Questions for an Antibody on a Winged Helix-Turn-Helix Domain

An aspartate on one of the target's helices draws the eye first: in the starting design, three side chains of the antibody heavy chain crowd around this one acidic residue. The target is a winged helix-turn-helix domain-containing protein from Hyphomicrobiales, and the binder is an antibody Fv, a VH paired with a VL. Residues are numbered sequentially along each chain shown.

Target sequence: MVVANGKFAVLTGSEALLVQRLAEVFPRVLTKEAALDWLYQFAAEGEEPEIKIIDVFICKARKKLDPIGVRIDTLWGKGYALAVDQKPVIIREAA

Starting design: VH: QVQLVQSGAEVKKPGASVKVSCKASGYIFTEYFMHWVRQAPGQGLEWIGKIYPFRGRTHFNQKFEDRATLTVDRSTSTVYMELSSLRSEDTAVYYCAKLSTDDDDYWGQGTTVTVSS VL: DIQMTQSPSSLSASVGDRVTITCRTSGNVINYLAWYQQKPGKAPKLLIYNAKNLADAVPSRFSGSGSGTDYTLTISSLQPEDFATYYCQHSLTIRYTFGGGTKVEIK

Co-folded model of the target and the binder:
């Protein structure tokens, strides 16, 4: 669960982990390779998915976060970052 | 500015091991994968593998999985590539590289490894 | 693993020629493809990333095109400093692969 601007969004496990990492490196850019490593750090060698899955998870996360005013910027040629002009994002597990 | 500075040339006998260092500066060392690529005389580029210094996670070309080891020393921003059980066909220039999927690359100056009896 | 086939393996050309180099991949790399230039005794240098984007400080005579399994590097008007070997490389999967290279020589 991501909480911002007096609202909340429920993300899937991979989406939540990705947003958590974006918040941890904020305001810096998270590269797609670094994002893939974070999401699949426990995968067996050679079983990591293709890099494009990061774009898919970002797309899905954006759809859920837009209504609560949390933006993820695309830094073309680099990766993704939380928008620098937004308030801190709080990630909570559902009780 | 980004710099990758590699250790000096090595001459080895078959069956030995070699360990090449790559010291990084000018960027946040732990945020980017470091890649290793080699090139035998008159041949093309061959990807060996990569390491993510933040967590030490490694991935290898299957050809090298049993012989190659990548490690990091975060305190000195240095990556090490070790290749064991050397053969004459391992004679090559070995490069470390900060490769990008999306933007820029930076390469070390290369380390010549010669394997001869 | 995705295999990369470059053609031609070598070519001869004159200053001012239009040069076209192809890279065929064994699977769809979805534009996760880069082109590198390498001169003798030097490390490779990135020219094109994401199939079509010029890297910093790369002259506009270089361009990338293609999609799916077929990608092309074009030099619109060959210059003396462009005589080098060119490599394609994919970054779609965790294990990267380089093409075999294309050597561009003076005619």
């Amino acid at each position: 669960m991501v909480v911002a601007n007096g609202k909340f969004a429920v993300l899937t496990g991979s989406e939540a982990l990705l947003v958590q990492r974006l918040a941890e490196v904020f305001p810096r850019v998270l590269t797609k390779e670094a994002a893939l490593d974070w999401l699949y750090q426990f995968a067996a060698e050679g079983e990591e998915p293709e890099i494009k899955i990061i774009d898919v998870f970002i797309c899905k996360a954006r759809k859920k976060l837009d209504p609560i005013g949390v933006r993820i910027d695309t830094l073309w040629g680099k990766g993704y970052a939380l928008a620098v002009d937004q308030k801190p994002v709080i990630i909570r597990e559902a009780a | 500015q980004v710099q990758l500075v590699q250790s000096g040339a090595e001459v080895k006998k078959p069956g030995a091991s070699v360990k090449v260092s790559c010291k990084a500066s000018g960027y946040i060392f732990t945020e980017y994968f470091m890649h290793w690529v080699r090139q035998a005389p008159g041949q093309g580029l061959e990807w060996i593998g990569k390491i993510y210094p933040f967590r030490g996670r490694t991935h290898f070309n299957q050809k090298f999985e049993d012989r190659a080891t990548l490690t990091v020393d975060r305190s000195t921003s240095t990556v090490y590539m070790e290749l064991s059980s050397l053969r004459s066909e391992d004679t090559a220039v070995y490069y470390c590289a900060k490769l990008s999927t999306d933007d820029d690359d930076y390469w070390g100056q290369g380390t010549t490894v010669t394997v001869s009896s | 693993d995705i295999q990369m086939t470059q053609s031609p393996s070598s070519l001869s050309a004159s200053v001012g020629d239009r040069v076209t180099i192809t890279c065929r991949t064994s699977g769809n790399v979805i534009n996760y493809l880069a082109w590198y230039q390498q001169k003798p005794g030097k490390a490779p240098k990135l020219l094109i990333y994401n199939a079509k984007n010029l890297a910093d400080a790369v002259p506009s005579r270089f361009s990338g095109s293609g999609s799916g399994t077929d990608y092309t590097l074009t030099i619109s008007s060959l210059q003396p400093e462009d005589f080098a070997t060119y490599y394609c490389q994919h970054s779609l999967t965790i294990r990267y692969t380089f093409g075999g290279g294309t050597k561009v020589e003076i005619k």

That aspartate is D37. In the starting design VH F33 and Y52 rest against it, and VH R55 pairs with it by charge. Around it the target's surface is mixed: E33, E45, E48 and E50 are negative, while R28, K32, K52 and K78 are positive. VH covers most of the helical face, and VL reaches I51, K52 and D55. Structures and outcomes alike are computed, not measured: each verdict on binding reflects how a structure prediction model judged the interface.

Begin with VL, at position 30 in CDR-L1, where an isoleucine lies against the target's K52. Is I30D likely to make the binder stickier toward the target?

Result: Yes, the prediction is a stickier binder, and I30D enters the working design. The old side chain offers K52 only greasy contact, whereas D30 forms a salt bridge with it. The likely reason is simple charge pairing, negative against positive. The gain comes even though VH R57 loses a hydrogen bond to the backbone of the target's A43.

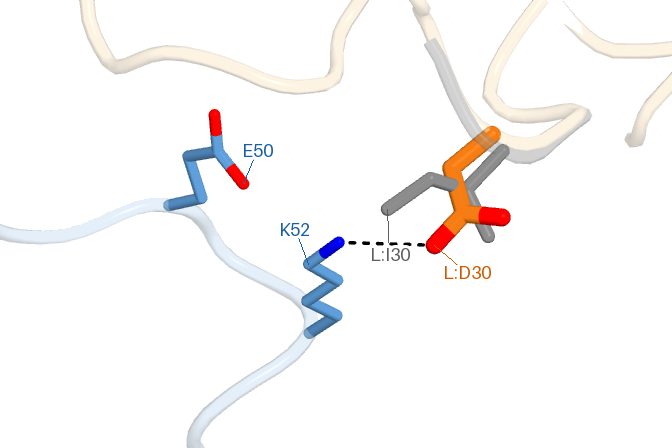
VL I30D, with the old side chain in gray, the new one in orange and the target's E50 and K52 in blue. Each close-up shows one of several predicted models, with close polar atoms joined by dashes; some don't hold up in repeat predictions, and the text doesn't count them.

Now VH, with two mutations together: Y32W in CDR-H1, near the target's T31, and D102F in CDR-H3, near G77. Do they strengthen or weaken the complex with the target?

Result: They are predicted to weaken it, so the working design is unchanged. W32 still rests against T31. F102 keeps touching G77, adds contact with the target's K78, and gains a backbone-to-backbone hydrogen bond with G77. On paper that is more contact, not less, so the contacts don't explain the drop, and the pair can't be separated.

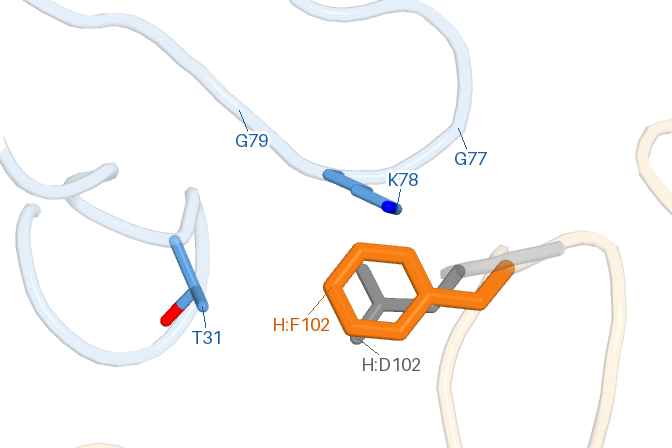
VH D102F beside the target's T31, G77, K78 and G79.

Stay in VH and move to CDR-H2, where F54 covers the target's R21 and W38, and R55 pairs with D37 while touching Q41. Compare the variant carrying F54Y and R55H with the working design: which binds the target more tightly?

Result: Neither; the prediction has them about equal, and the working design stays. Y54 keeps R21 but leaves W38. H55 swaps the salt bridge with D37 for a hydrogen bond. The binder also shifts its position: VH H35 and K50 make new contacts with E33, and R57 moves against D37 but loses its salt bridge with E48. Perhaps these gains offset the losses, which include VH Y52's contact with D37 and VH D103's backbone hydrogen bond with G77.

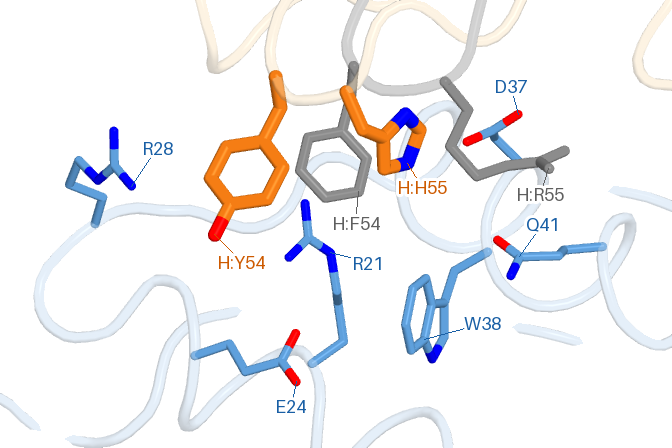
VH F54Y and R55H near the target's R21, D37, W38 and Q41.

F54Y returns with a different partner, D103E in CDR-H3. VH D103 holds G77 by a backbone hydrogen bond and K78 by a salt bridge. Is this pair of mutations likely to make the binder stickier toward the target?

Result: No, stickiness is predicted to be about unchanged, and the working design is kept. Y54 again holds R21 and loses W38. E103 keeps the negative charge, but only grazes G77 and K78. Losing both of D103's bonds would suggest a weaker complex, so the contacts don't explain the even result.

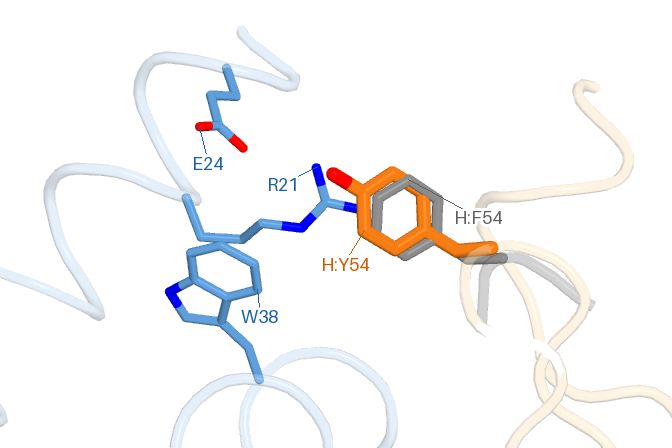
VH F54Y near the target's R21, E24 and W38.

Turn to CDR-L3 in VL. L92 lies against the target's E50 and K52, and its backbone hydrogen-bonds to the backbone of I51; Y96 hydrogen-bonds to E33. Do L92I and Y96W together strengthen or weaken the complex with the target?

Result: They are predicted to strengthen it, and both join the working design. I92 repeats every contact of L92. W96 gives up the hydrogen bond and touches E33 only lightly. The new contacts appear in VH, where T101 reaches I51 and D103 settles against G77. A small change of fit in VL may have helped VH to settle, but which mutation matters is unknown.

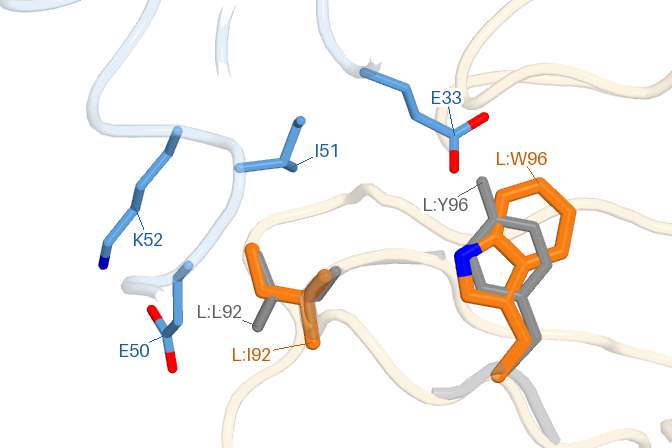
VL L92I and Y96W near the target's E33, E50, I51 and K52.

Back in VH, E31 in CDR-H1 forms a salt bridge with the target's R28, while S100 in CDR-H3 lightly touches E33. Compare the variant carrying E31Y and S100G with the working design: which binds the target more tightly?

Result: The working design does, by a large predicted margin, and it stands. Y31 still lies against R28 but can't pair with its charge, a likely part of the loss. G100 touches E33 as lightly as serine did. Elsewhere VH R57 loses its salt bridge with E45, T101 leaves I51, and the backbone bond to G77 passes from D103 to D102. The two mutations share the blame.

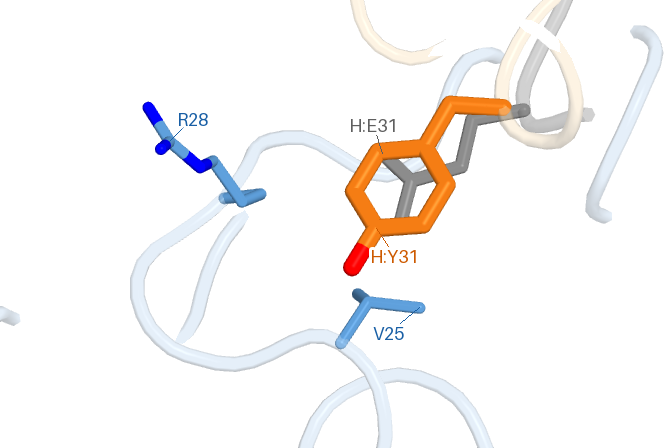
VH E31Y near the target's V25 and R28.

What about R55N in CDR-H2 with S100D in CDR-H3? Is this VH pair likely to make the binder stickier toward the target?

Result: No, it is predicted to be less sticky, and the working design remains. N55 is shorter than arginine and uncharged, so it only brushes D37 and no longer pairs with it, which probably hurts. D100 makes light contact with E33 and G77. The binder shifts, and R57 moves against D37, giving up its salt bridges with E45 and E48.

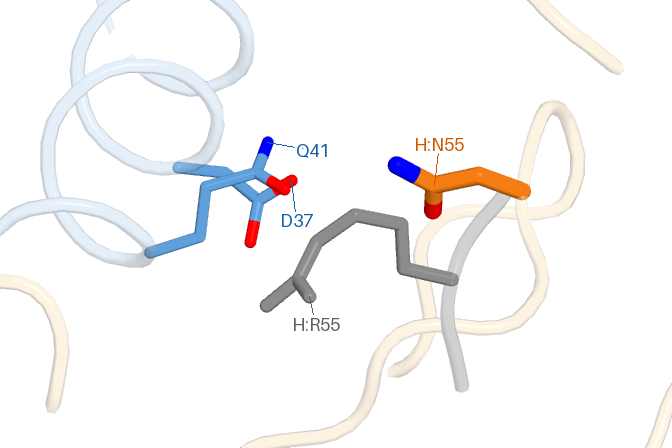
VH R55N near the target's D37 and Q41.

Next comes a single mutation in CDR-L3, where VL T93 lightly touches the target's E50. Does T93N strengthen or weaken the complex with the target?

Result: It does neither, according to the prediction, and threonine stays. N93 makes the same light contact with E50. Both side chains are small, polar and uncharged, which fits the lack of change.

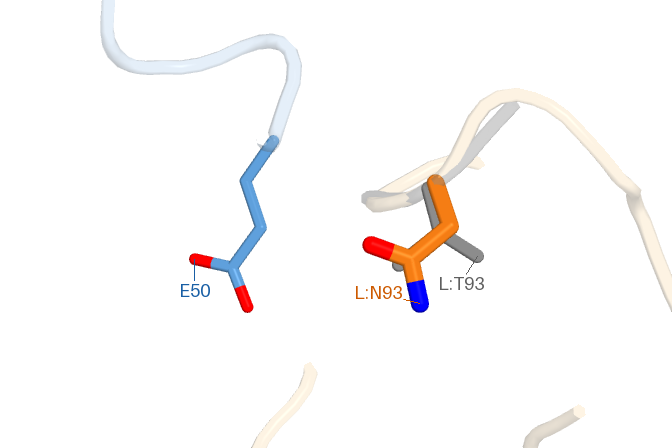
VL T93N near the target's E50.

Two acidic residues of VH now change length: E31D in CDR-H1 is one carbon shorter, and D102E in CDR-H3 is one carbon longer. Compare this variant with the working design: which binds the target more tightly?

Result: The variant does, by prediction, and it becomes the working design. D31 keeps both its contact and its salt bridge with R28. E102 still touches G77 and gains a salt bridge with the target's K32. The longer acid probably reaches a positive charge that aspartate didn't, although the credit can't be divided for certain.

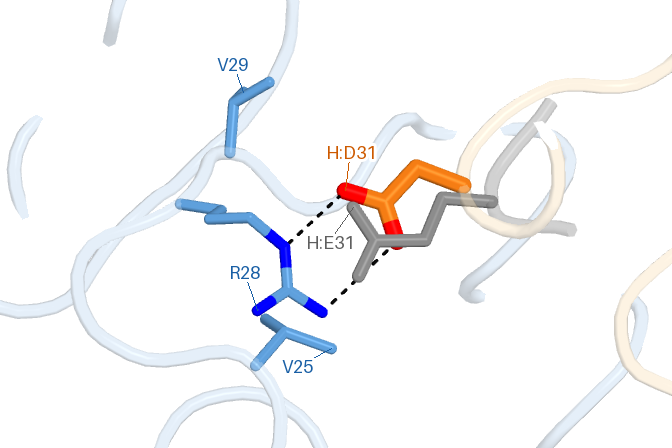
VH E31D near the target's V25, R28 and V29.

VL Y32 in CDR-L1 hydrogen-bonds to the target's K32 and D55 and lies against I51 and K52. Are Y32R and, in CDR-L3, I92P likely to make the binder stickier toward the target?

Result: No, the pair is predicted to be far less sticky, and the working design holds. R32 still covers I51 and K52 but loses both hydrogen bonds. P92 only skims E50 and I51, and its backbone hydrogen bond with I51 is gone. Losing polar contacts at both positions is a plausible cause. VH loses ground too, including R57's salt bridge with E45 and D104's with K78.

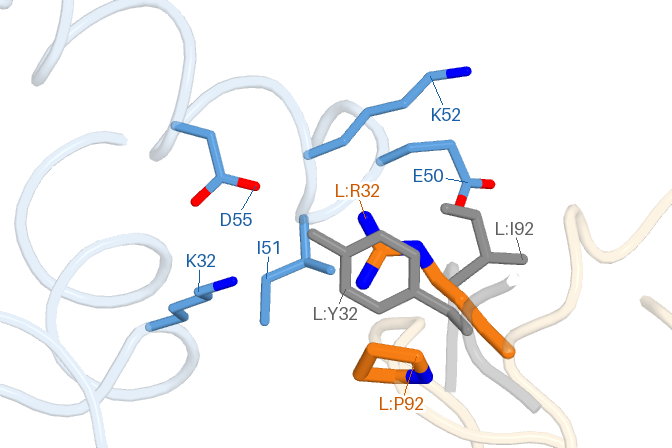
VL Y32R and I92P near the target's K32, E50, I51, K52 and D55.

Consider two VH positions near D37: F33 in CDR-H1, which lies against E33 and D37, and R57 in CDR-H2, which pairs with E45 and E48. Do F33Y and R57S together strengthen or weaken the complex with the target?

Result: They are predicted to weaken it, and the working design is untouched. Y33 keeps the contacts of phenylalanine and adds a hydrogen bond to D37. S57 also hydrogen-bonds to D37, but it has no charge to offer E45 and E48, so the lost salt bridges are the likelier problem. VH H59 loses its hydrogen bond to E45 as well.

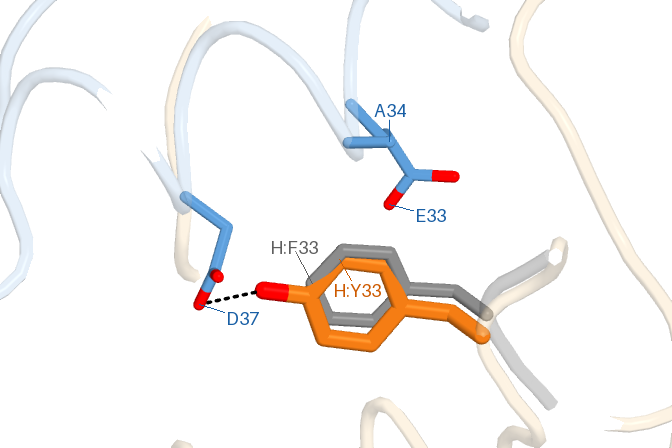
VH F33Y near the target's E33, A34 and D37.

R57 is tested again, this time as R57Y, together with D30S in VL. Compare this variant with the working design: which binds the target more tightly?

Result: The working design does, with a large predicted gap, so it is retained. Y57 rests against D37 and Q41 but can't form salt bridges with E45 and E48. S30 hydrogen-bonds to K52 where D30 had a salt bridge. Lost charge pairing at both positions may explain the fall. The binder shifts too, and VH R55 loses D37 and ends up near R21, like charge beside like.

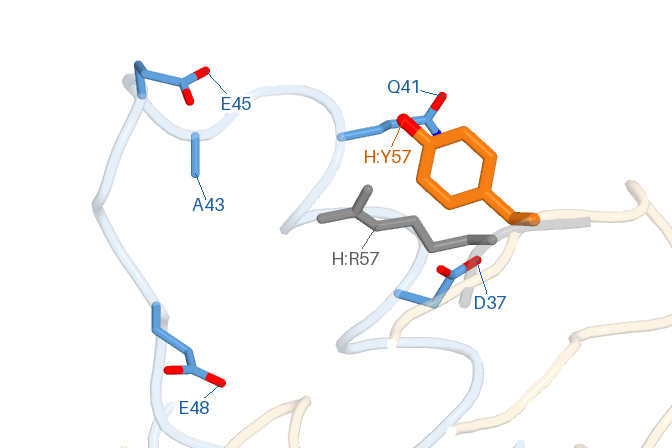
VH R57Y near the target's D37, Q41, E45 and E48.

In CDR-H2, VH K50 forms a salt bridge with the target's E33, and R55 forms one with D37. Are K50N and R55Y likely to make the binder stickier toward the target?

Result: No, far less sticky is the prediction, and the working design continues. N50 finds no lasting contact, and Y55 turns to W38. R57 takes over the pairing with D37 but abandons E45 and E48. Two positive charges are gone from an acidic surface, which probably costs more than one arginine can repair.

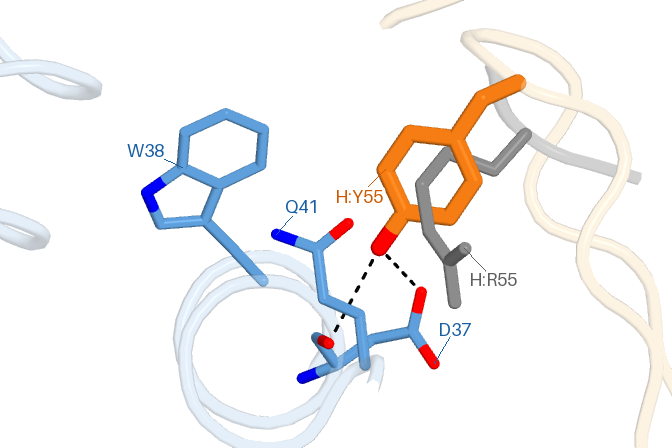
VH R55Y near the target's D37, W38 and Q41.

Now R57I in VH meets Y32D in VL. Do these mutations strengthen or weaken the complex with the target?

Result: They are predicted to weaken it greatly, and neither is kept. I57 only grazes D37 and Q41, and an uncharged side chain can't replace arginine's pairing with E45 and E48. D32 gains a salt bridge with K52 but loses the hydrogen bonds to K32 and D55. VH Y52 also leaves D37. The share of each mutation is unknown.

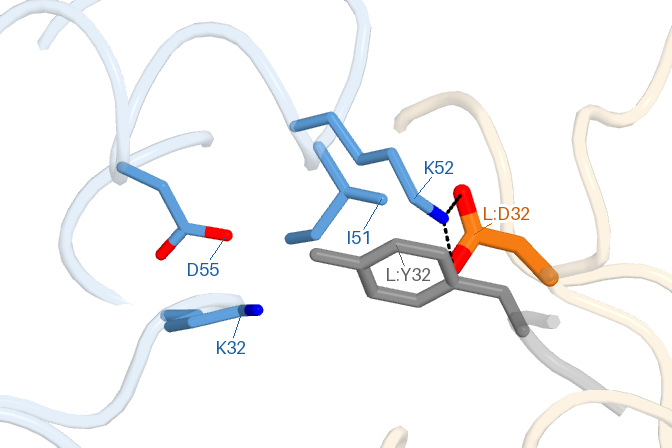
VL Y32D near the target's K32, I51, K52 and D55.

Suppose VH R55 becomes proline, R55P, while VL W96, which now rests against the target's E33, becomes valine, W96V. Compare this variant with the working design: which binds the target more tightly?

Result: The working design does, again by a wide predicted margin, and it stays in place. Neither new side chain keeps a steady contact. Both are smaller than what they replace, and P55 carries no charge for D37, a likely source of the loss. R57 swings over to D37 and Q41, leaving E45 and E48, and F54 loses R21.

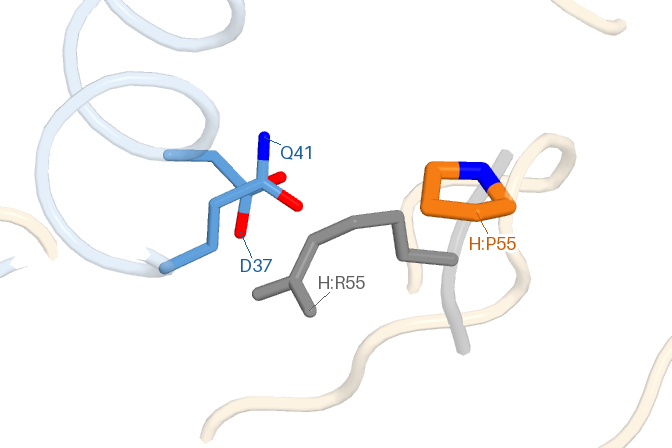
VH R55P near the target's D37 and Q41.

Two gentler swaps come next: F54L in VH, which trades a ring for a smaller greasy chain, and Y32F in VL, which removes only a hydroxyl. Is the pair likely to make the binder stickier toward the target?

Result: No, less sticky is the prediction, and the working design is kept. L54 only grazes R21 and V25. F32 still covers I51 and K52, but without the hydroxyl it can't hydrogen-bond to K32 and D55, a probable cost. R57 also loses its salt bridge with E45.

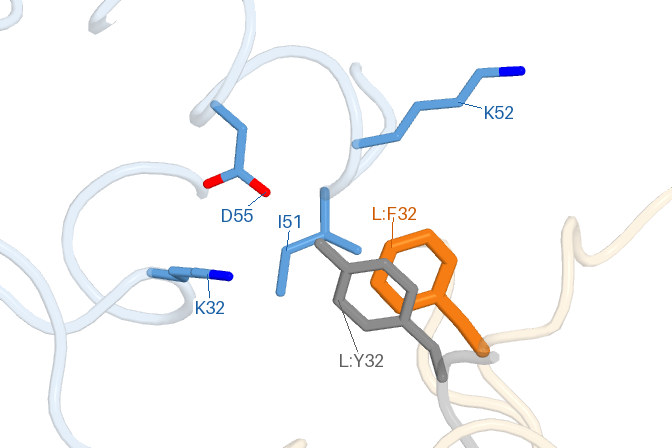
VL Y32F near the target's K32, I51, K52 and D55.

VH Y32 in CDR-H1 touches the target's T31, and VL S91 in CDR-L3 lightly touches I51. Do Y32R and S91D strengthen or weaken the complex with the target?

Result: They are predicted to weaken it, and the working design is unchanged. R32 still covers T31, and D91 touches I51 no more than serine did. The losses lie nearby in VL: D30 and I92 no longer rest against K52, and Y32 drops its hydrogen bond to K32. The contacts don't show which mutation is responsible.

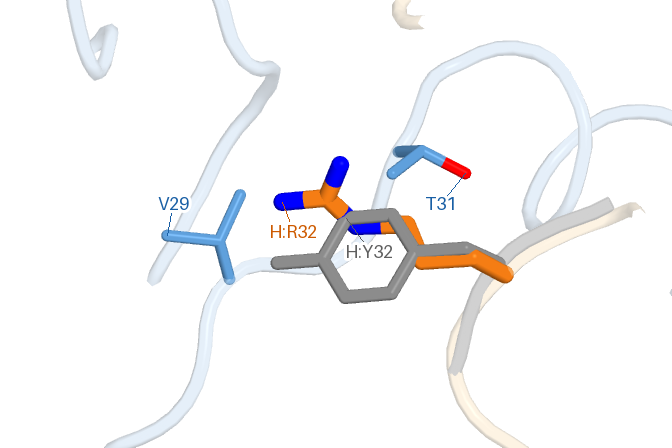
VH Y32R near the target's V29 and T31.

The best design overall is therefore the one that brought in E31D and D102E. It carries five mutations from the start, VL I30D, L92I and Y96W and VH E31D and D102E, and is predicted to bind far better than the starting design.

Final design: VH: QVQLVQSGAEVKKPGASVKVSCKASGYIFTDYFMHWVRQAPGQGLEWIGKIYPFRGRTHFNQKFEDRATLTVDRSTSTVYMELSSLRSEDTAVYYCAKLSTEDDDYWGQGTTVTVSS VL: DIQMTQSPSSLSASVGDRVTITCRTSGNVDNYLAWYQQKPGKAPKLLIYNAKNLADAVPSRFSGSGSGTDYTLTISSLQPEDFATYYCQHSITIRWTFGGGTKVEIK

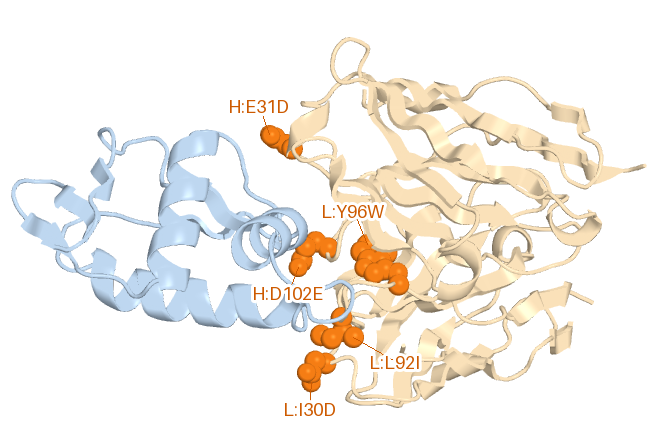
The whole final complex, with the target in pale blue, the binder in pale orange and the side chains that differ from the start as orange spheres.

What does this target want from a binder? Above all, the predictions favor charges matched to its mixed surface. Against the acidic side, VH 50, 55 and 57 carry the interface with long, positive side chains: K50 for E33, R55 for D37, R57 for E45 and E48. Every replacement of R57 falls in a losing variant, as do asparagine, tyrosine and proline at 55. Histidine at 55 holds even beside F54Y. All of these came in pairs, so the cost of each alone is uncertain.

Against the basic side, acids are favored. D30 in VL suits K52, the clearest lesson here because I30D was tested alone. In VH, either acid at 31 pairs with R28, and glutamate at 102 reaches K32.

Tyrosine at VL 32 looks valuable for both its ring and its hydroxyl, since arginine, aspartate and phenylalanine there all sit in losing pairs. VH 54 seems to want an aromatic ring: tyrosine appears in two even results, leucine in a losing one. At VL 92, leucine or isoleucine keeps the backbone bond to I51 that proline loses, and at VL 96 a large aromatic looks safer than valine. VL 93 tolerates threonine or asparagine equally.

The things to avoid, then, are neutral or short side chains facing the acidic cluster, and the loss of acids facing R28 and K52. Whether any of these designs truly binds remains unknown until it is measured.